# Designing a minibinder for a DUF4258 domain-containing protein

This site on a DUF4258 domain-containing protein from the TACK group posed a mixed chemical problem. A binder had to cover hydrophobic side chains, satisfy the backbone of an exposed strand and accommodate a border rich in arginine and lysine.

Target sequence: MRVPPIVTVTRHCLKRVLERAQVYDRIEGLKLVEKVLREGEIVDERGRHLLVKLGKHYIILRRAEEGYLAVSYTIGVVPRGFTERLRGRRFEPGFTIKLARSRR

Starting minibinder, 81 residues: QEEEEEEEVSFEEFKRILEQLSSDESSLMIALVQHAMDPGSGLGFDELSNPFGNVDFRLESDGYAYLRDKRSGRRYRLRLR

The predicted pose of the binder on its target:
């Protein structure tokens, strides 16, 4: 299943990328998010949330009225109740990425 | 309709407008533009945008950055290369 072509990266997601992927530059952080969304695959869906995986990288997407939000990033381990911790939380939007066409 | 009144500006003018209109995101917008202006740099995005706050910011693969001041409705573009 393909990741949606338009995703808004929340400030929380980018902060987690810098913290957990050891990236000090927000531009490099956005590039990592784009790579995970472009090259990764949806491996779980719970309610309005999707879990995208690329190797050890995970991004959690939330369906919103105008597309999807990347609301969090983690590496290695995904908590079993990841959607419960997101319930009712609001995330401040950041930059919107339009993904390039798939390789195949 | 009103798309025909885009003012093409210099980087310094584009930066000044961003600094006046956008608060904590202006530094990232400026950095993204500077990165895109670097010869041989490749932003891997087809489009990167931020419509939140007082500006509509968009960086496209057509070689331009775009900015709309939401308060005045004025539109600006910057040639990246």
């Amino acid at each position: 299943m393909r990741v949606p072509p338009i995703v808004t990266v929340t400030r929380h997601c980018l902060k987690r990328v810098l913290e957990r992927a050891q990236v000090y530059d927000r531009i490099e952080g956005l590039k990592l998010v784009e790579k995970v969304l472009r090259e990764g695959e949806i491996v779980d869906e719970r309610g309005r949330h999707l879990l995208v995986k690329l190797g050890k990288h995970y991004i959690i997407l939330r369906r919103a009225e105008e597309g999807y939000l990347a609301v969090s990033y983690t590496i290695g381990v995904v908590p079993r109740g990841f959607t419960e911790r997101l319930r009712g939380r609001r995330f401040e939007p950041g930059f919107t990425i339009k993904l390039a066409r798939s390789r195949r | 309709q009103e798309e025909e009144e885009e003012e093409e500006v210099s980087f310094e003018e584009f930066k000044r407008i961003l600094e006046q209109l956008s608060s904590d995101e202006s530094s990232l917008m400026i950095a993204l533009v500077q990165h895109a202006m670097d010869p041989g740099s490749g932003l891997g995005f087809d489009e990167l945008s931020n419509p939140f706050g007082n500006v509509d910011f968009r960086l496209e693969s057509d070689g331009y950055a775009y900015l709309r001041d939401k308060r005045s409705g004025r539109r600006y573009r910057l040639r990246l290369r």

All structures and outcomes here are computed predictions, untested by experiment. Each mutant was made from the best design so far, called the template, and compared with it.

## 1. L28I

Leu28, in the binder's second helix, lay against target Arg26 and Phe95. With L28I, predicted binding was reduced. Isoleucine kept both partners, while binder Glu47 gained a salt bridge to target Lys98 and binder Asp24 lost one to target Arg11. Branching near the backbone may have suited this helix less well.

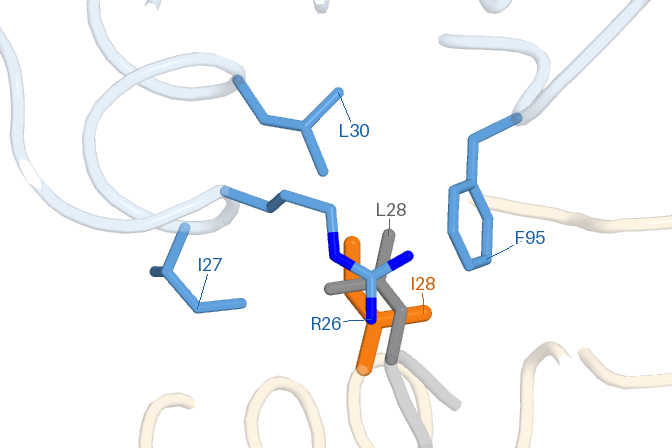
L28I beside target Arg26 and Phe95, with the old side chain gray, the new one orange and target residues blue. Here and below, any dashes link polar atoms that lie close in one sampled model; the text counts only contacts that most of the models share.

## 2. E25D/H35Y/N50F

Binder Glu25 paired with target Arg11, His35 met target Ile27 and Lys31, and Asn50 touched target Phe95. The modelled interface deteriorated. The replacements kept these partners, and Phe50 added target Gly94, but other binder residues lost contacts with target Arg11, Arg38 and Ile97. No single edit could be blamed.

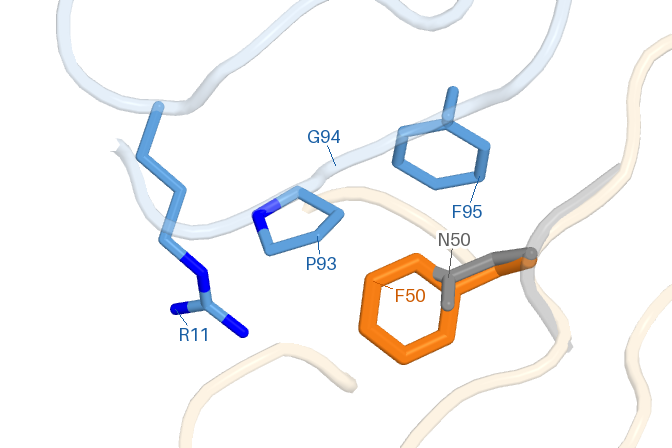
N50F near target Gly94 and Phe95.

## 3. L21Y/G42T/G44N

Leu21, in the binder's first helix, had no lasting target contact. In a binder loop, Gly42 grazed target Lys31 and Gly44 made a backbone hydrogen bond to target Arg38. Predicted binding was improved, and this mutant became the template.

The new residues touched the target lightly at most, and the Arg38 bond disappeared. Binder Asp24 exchanged its salt bridge with target Arg11 for a backbone hydrogen bond to target Arg26. These contacts did not clearly explain the gain.

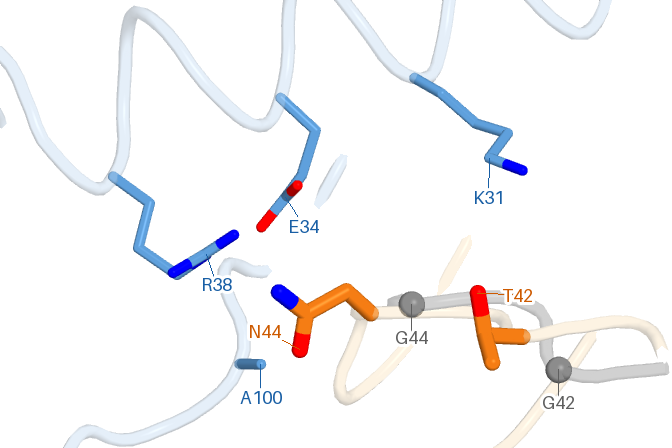
G44N and G42T near target Lys31, Glu34, Arg38 and Ala100.

## 4. S27Y/D46K/N50M

Binder Ser27 hydrogen-bonded to target Arg26. On the binder's second strand, Asp46 met target Lys98 and Ala100, and Asn50 touched target Phe95. Predicted binding was sharply reduced. Met50 added target Gly94, but Tyr27 lost Arg26 and Lys46 retained only Ala100. Lost hydrogen bonds and positive charge near Lys98 may both have contributed.

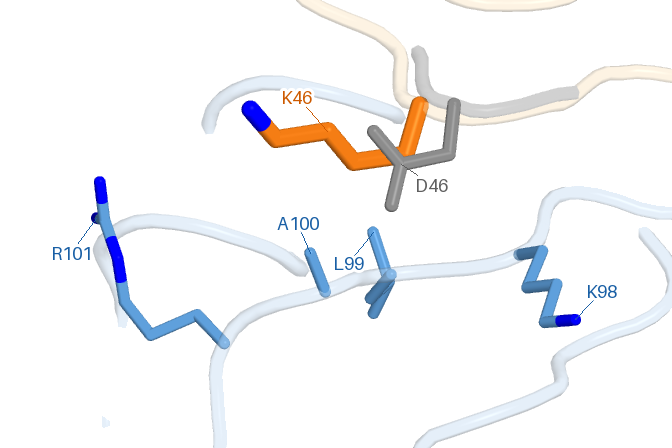
D46K beside target Lys98, Ala100 and Arg101.

## 5. L48T

From the binder's second strand, Leu48 rested on target Phe95 and Ile97. Threonine made the modelled interface deteriorate severely, and no reliable bound arrangement emerged. A smaller, polar side chain probably covered this hydrophobic patch poorly.

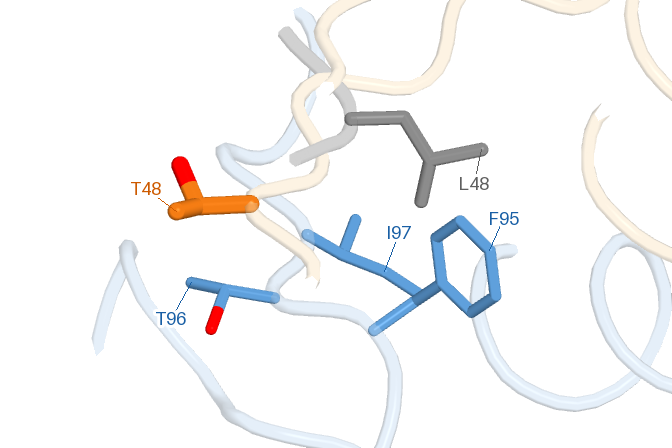
L48T laid onto the template's pose, near target Phe95 and Ile97.

## 6. M29V/L48M/N50W

Binder Met29, Leu48 and Asn50 all touched target Phe95, with Leu48 also reaching Ile97. Together the edits reduced predicted binding. Val29 made no persistent contact, Met48 traded target Ile97 for Leu30, and Trp50 added target Gly94. Binder Leu28, Leu32 and Phe57 all lost Phe95, suggesting disrupted packing around that ring.

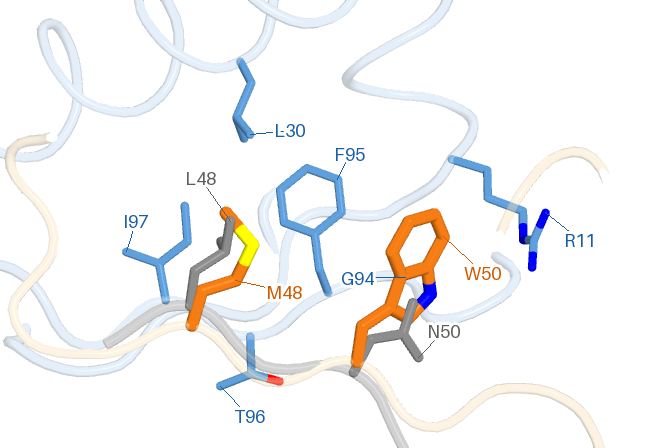
L48M and N50W near target Leu30, Gly94, Phe95 and Ile97.

## 7. F57L

Phe57 reached target Phe95 from the binder's third strand. After F57L, predicted binding was greatly reduced. Leucine held no stable contact, and binder Asp24 lost its bond to target Arg26. The aromatic ring apparently supplied a reach that leucine lacked.

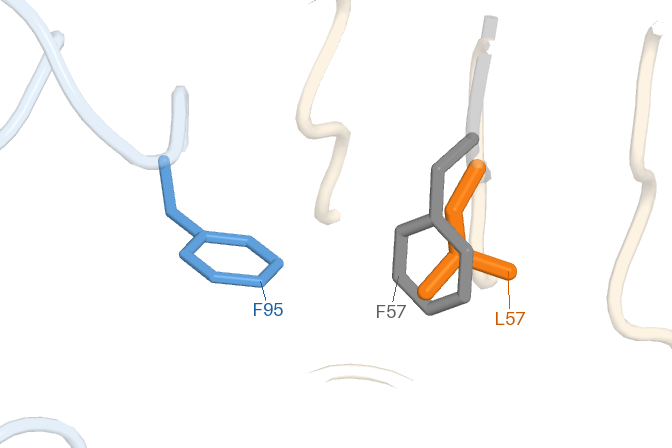
F57L and target Phe95.

## 8. D46P

Binder Asp46 shared a backbone hydrogen bond with target Lys98 and lay against Lys98 and Ala100. With proline, the modelled interface deteriorated. Pro46 only brushed Lys98. Proline lacks an amide hydrogen and constrains the backbone, which probably hindered strand pairing.

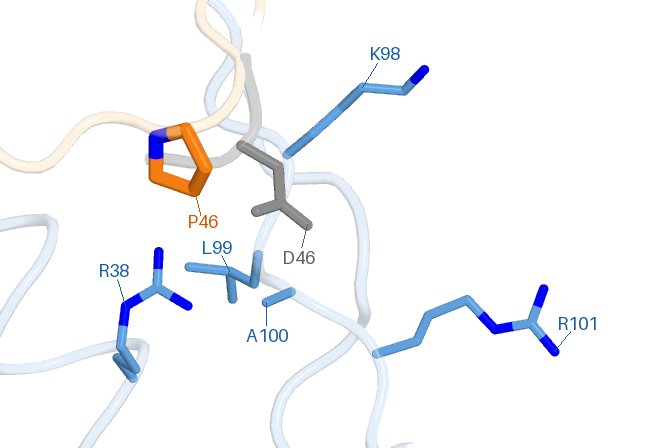
D46P near target Lys98 and Ala100.

## 9. D46L

Leucine next replaced binder Asp46 beside target Lys98 and Ala100. A large reduction in predicted binding followed. Leu46 touched target Ile97 instead, without the backbone bond, suggesting that a hydrophobic side chain here encouraged a different alignment.

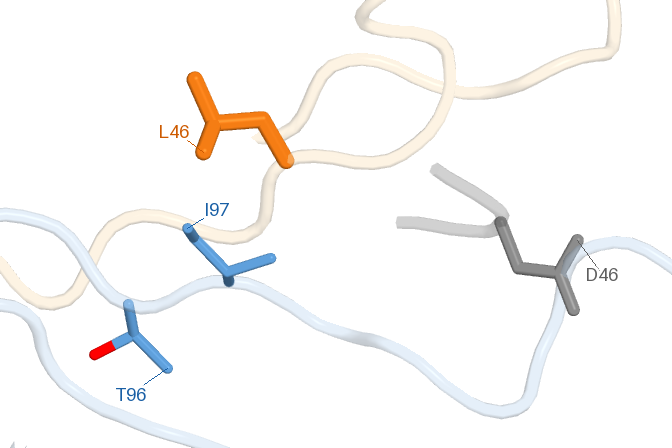
D46L near target Thr96 and Ile97, with the old binder laid onto the new pose.

## 10. L48I

Binder Leu48, which covered target Phe95 and Ile97, was exchanged for its isomer. The modelled interface improved, and L48I joined the template. Ile48 kept both partners, while binder Leu28 gained target Leu30 and binder Ala31 gained target Ile27. Isoleucine preserves hydrophobic bulk and favors strands, which may have helped the binder's helix settle against the target.

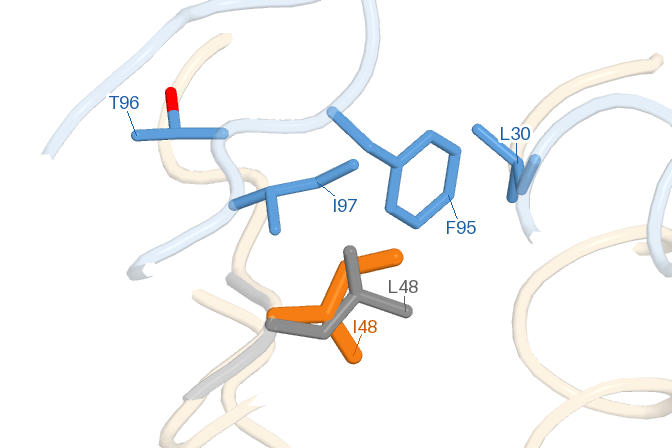
L48I beside target Leu30, Phe95 and Ile97.

## 11. L28D

Binder Leu28 now contacted target Arg26, Leu30 and Phe95. Aspartate strongly reduced predicted binding. It formed a salt bridge with Arg26 but lost Leu30, and binder Asp24 and Ser27 lost their hydrogen bonds to Arg26. The ion pair probably could not repay the cost of placing charge against hydrophobic residues.

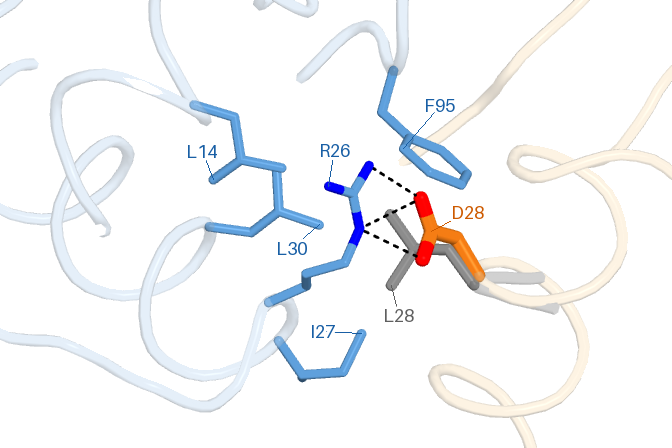
L28D among target Arg26, Leu30 and Phe95.

## 12. S49T

Binder Ser49 paired through its backbone with target Thr96. On changing to threonine, the modelled interface deteriorated markedly. That pairing survived, but binder Leu32 lost target Leu30, and binder Thr42 lost a backbone hydrogen bond to target Lys31. The added methyl group may have shifted the fit, although local contacts did not show how.

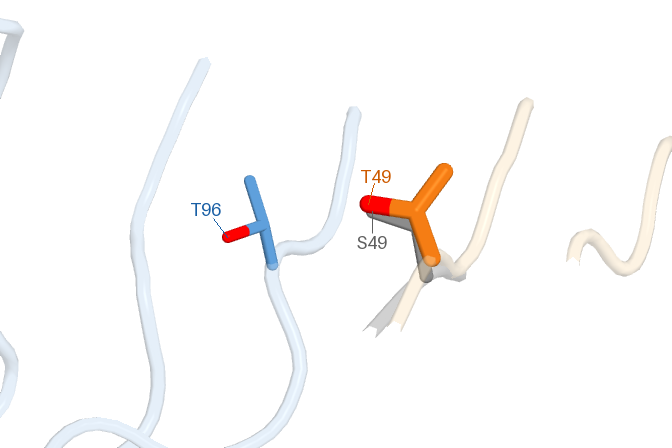
S49T and target Thr96.

## 13. F45V/S49L/N50S

Binder loop residue Phe45 touched target Glu34 and Ile97, and Ser49 paired with target Thr96. Binder Asn50 met target Phe95 and hydrogen-bonded to the Gly94 backbone. Predicted binding was greatly reduced. The replacements kept these contacts except the Gly94 bond, while the binder's second helix lost contacts with target Arg11, Arg26 and Leu30. The edits' effects could not be separated.

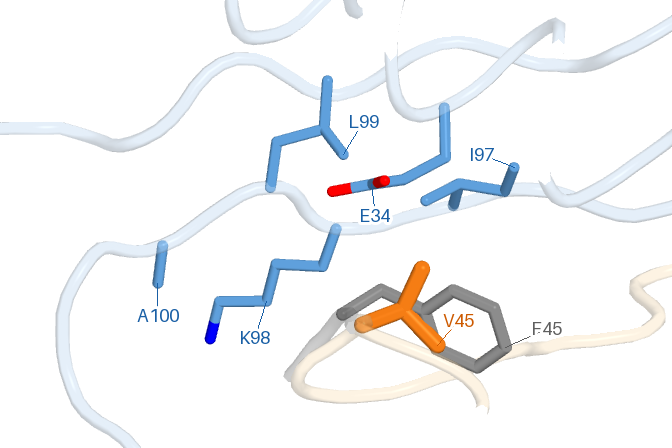
F45V near target Glu34 and Ile97.

## 14. H35Y/S49I/N50Y

Binder His35 engaged target Ile27 and Lys31, while Ser49 and Asn50 lay along target Gly94 to Thr96. The modelled interface deteriorated substantially. Tyr35 and Ile49 preserved their predecessors' contacts, but Tyr50 touched Gly94 without the hydrogen bond, and binder Asp24 lost its bond to target Arg26. Bulkier strand residues may have disturbed the fit.

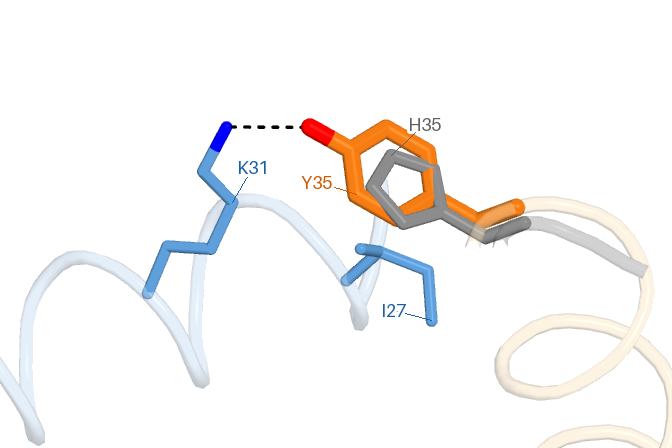
H35Y beside target Ile27 and Lys31.

## 15. D46Y

Tyrosine replaced binder Asp46, the backbone partner of target Lys98. Predicted binding was heavily reduced. Tyr46 still touched target Lys98 and Ala100 but lost the backbone bond. Binder Ile48 and Phe52 also lost target Ile97 and Pro93, respectively, suggesting a disturbance along the strand.

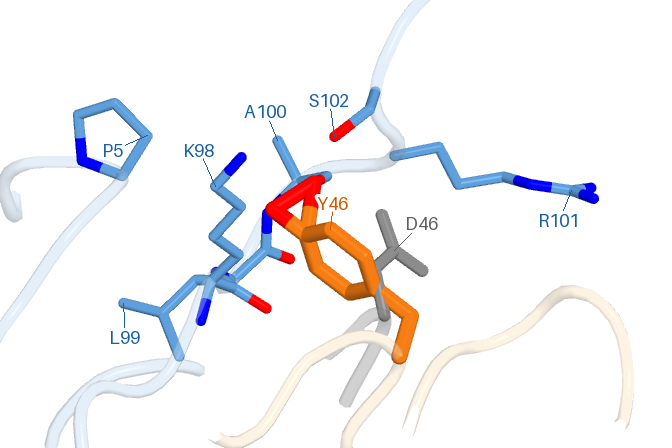
D46Y near target Lys98, Ala100 and Arg101.

## 16. I48A

Binder Ile48 spanned target Phe95 and Ile97. When it was shortened to alanine, the modelled interface deteriorated sharply. Ala48 only skimmed target Phe95, Thr96 and Ile97, probably leaving the hydrophobic patch underfilled.

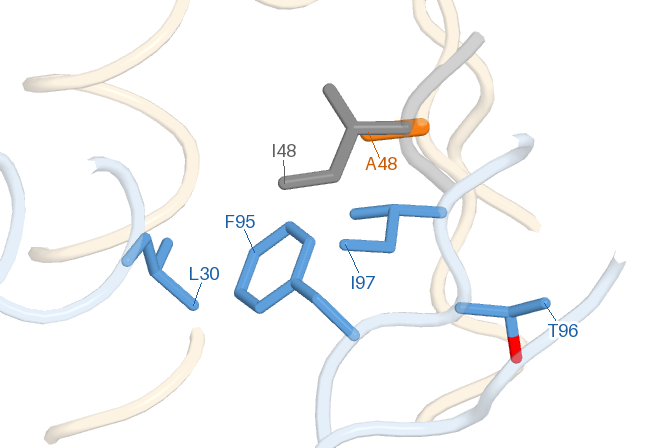
I48A beside target Phe95, Thr96 and Ile97.

## 17. N44G/S49T/N50M

Binder Asn44 lightly contacted target Glu34, Arg38 and Ala100, while Ser49 and Asn50 hydrogen-bonded to target Thr96 and Gly94. The combination greatly reduced predicted binding. Gly44 gained a backbone bond with Ala100 and Thr49 stayed paired, but Met50 lost the Gly94 bond and binder Met29 lost target Phe95. S49T, damaging alone, may have accounted for much of the decline.

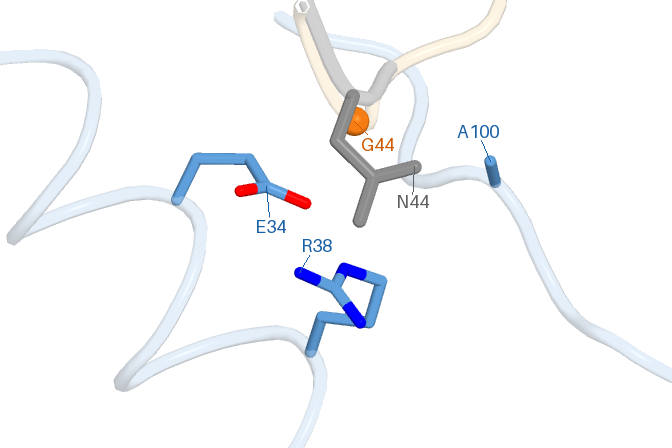
N44G near target Glu34, Arg38 and Ala100.

## The final design and what the target favors

Mutant 10, carrying L21Y/G42T/G44N/L48I, was the best design. Its predicted binding was greatly improved over the start, with moderate confidence in the modelled interface.

Final sequence: QEEEEEEEVSFEEFKRILEQYSSDESSLMIALVQHAMDPGSTLNFDEISNPFGNVDFRLESDGYAYLRDKRSGRRYRLRLR

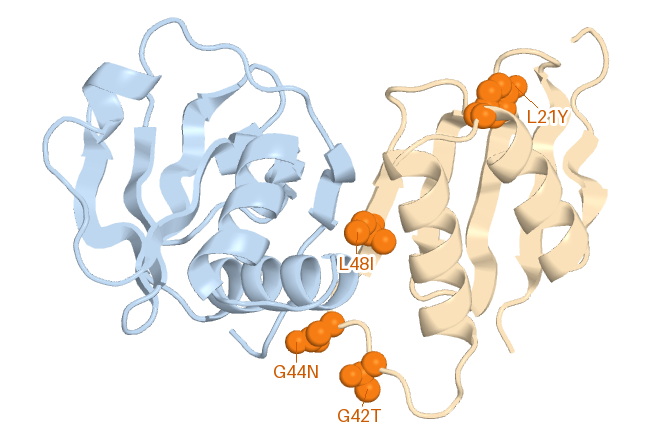
The final complex, with the target pale blue, the binder pale orange and side chains that differ from the start as orange spheres.

The predictions favored a hydrophobic enclosure around target Phe95, built from binder Leu28, Met29, Leu32, Ile48 and Phe57. Among the side chains tried, leucine suited position 28, isoleucine position 48 and phenylalanine position 57.

They also favored backbone pairing with target Thr96 and Lys98, with serine at binder position 49 and aspartate at 46, whose charge may complement the basic surroundings. Binder Glu25, Ser27, His35 and Asn50 supplied polar contacts, although none was edited alone.

The changes to avoid, by these predictions, were negative charge or branching near the backbone at binder position 28, small or polar residues at 48, loss of the ring at 57, extra bulk at 49 and replacement of Asp46.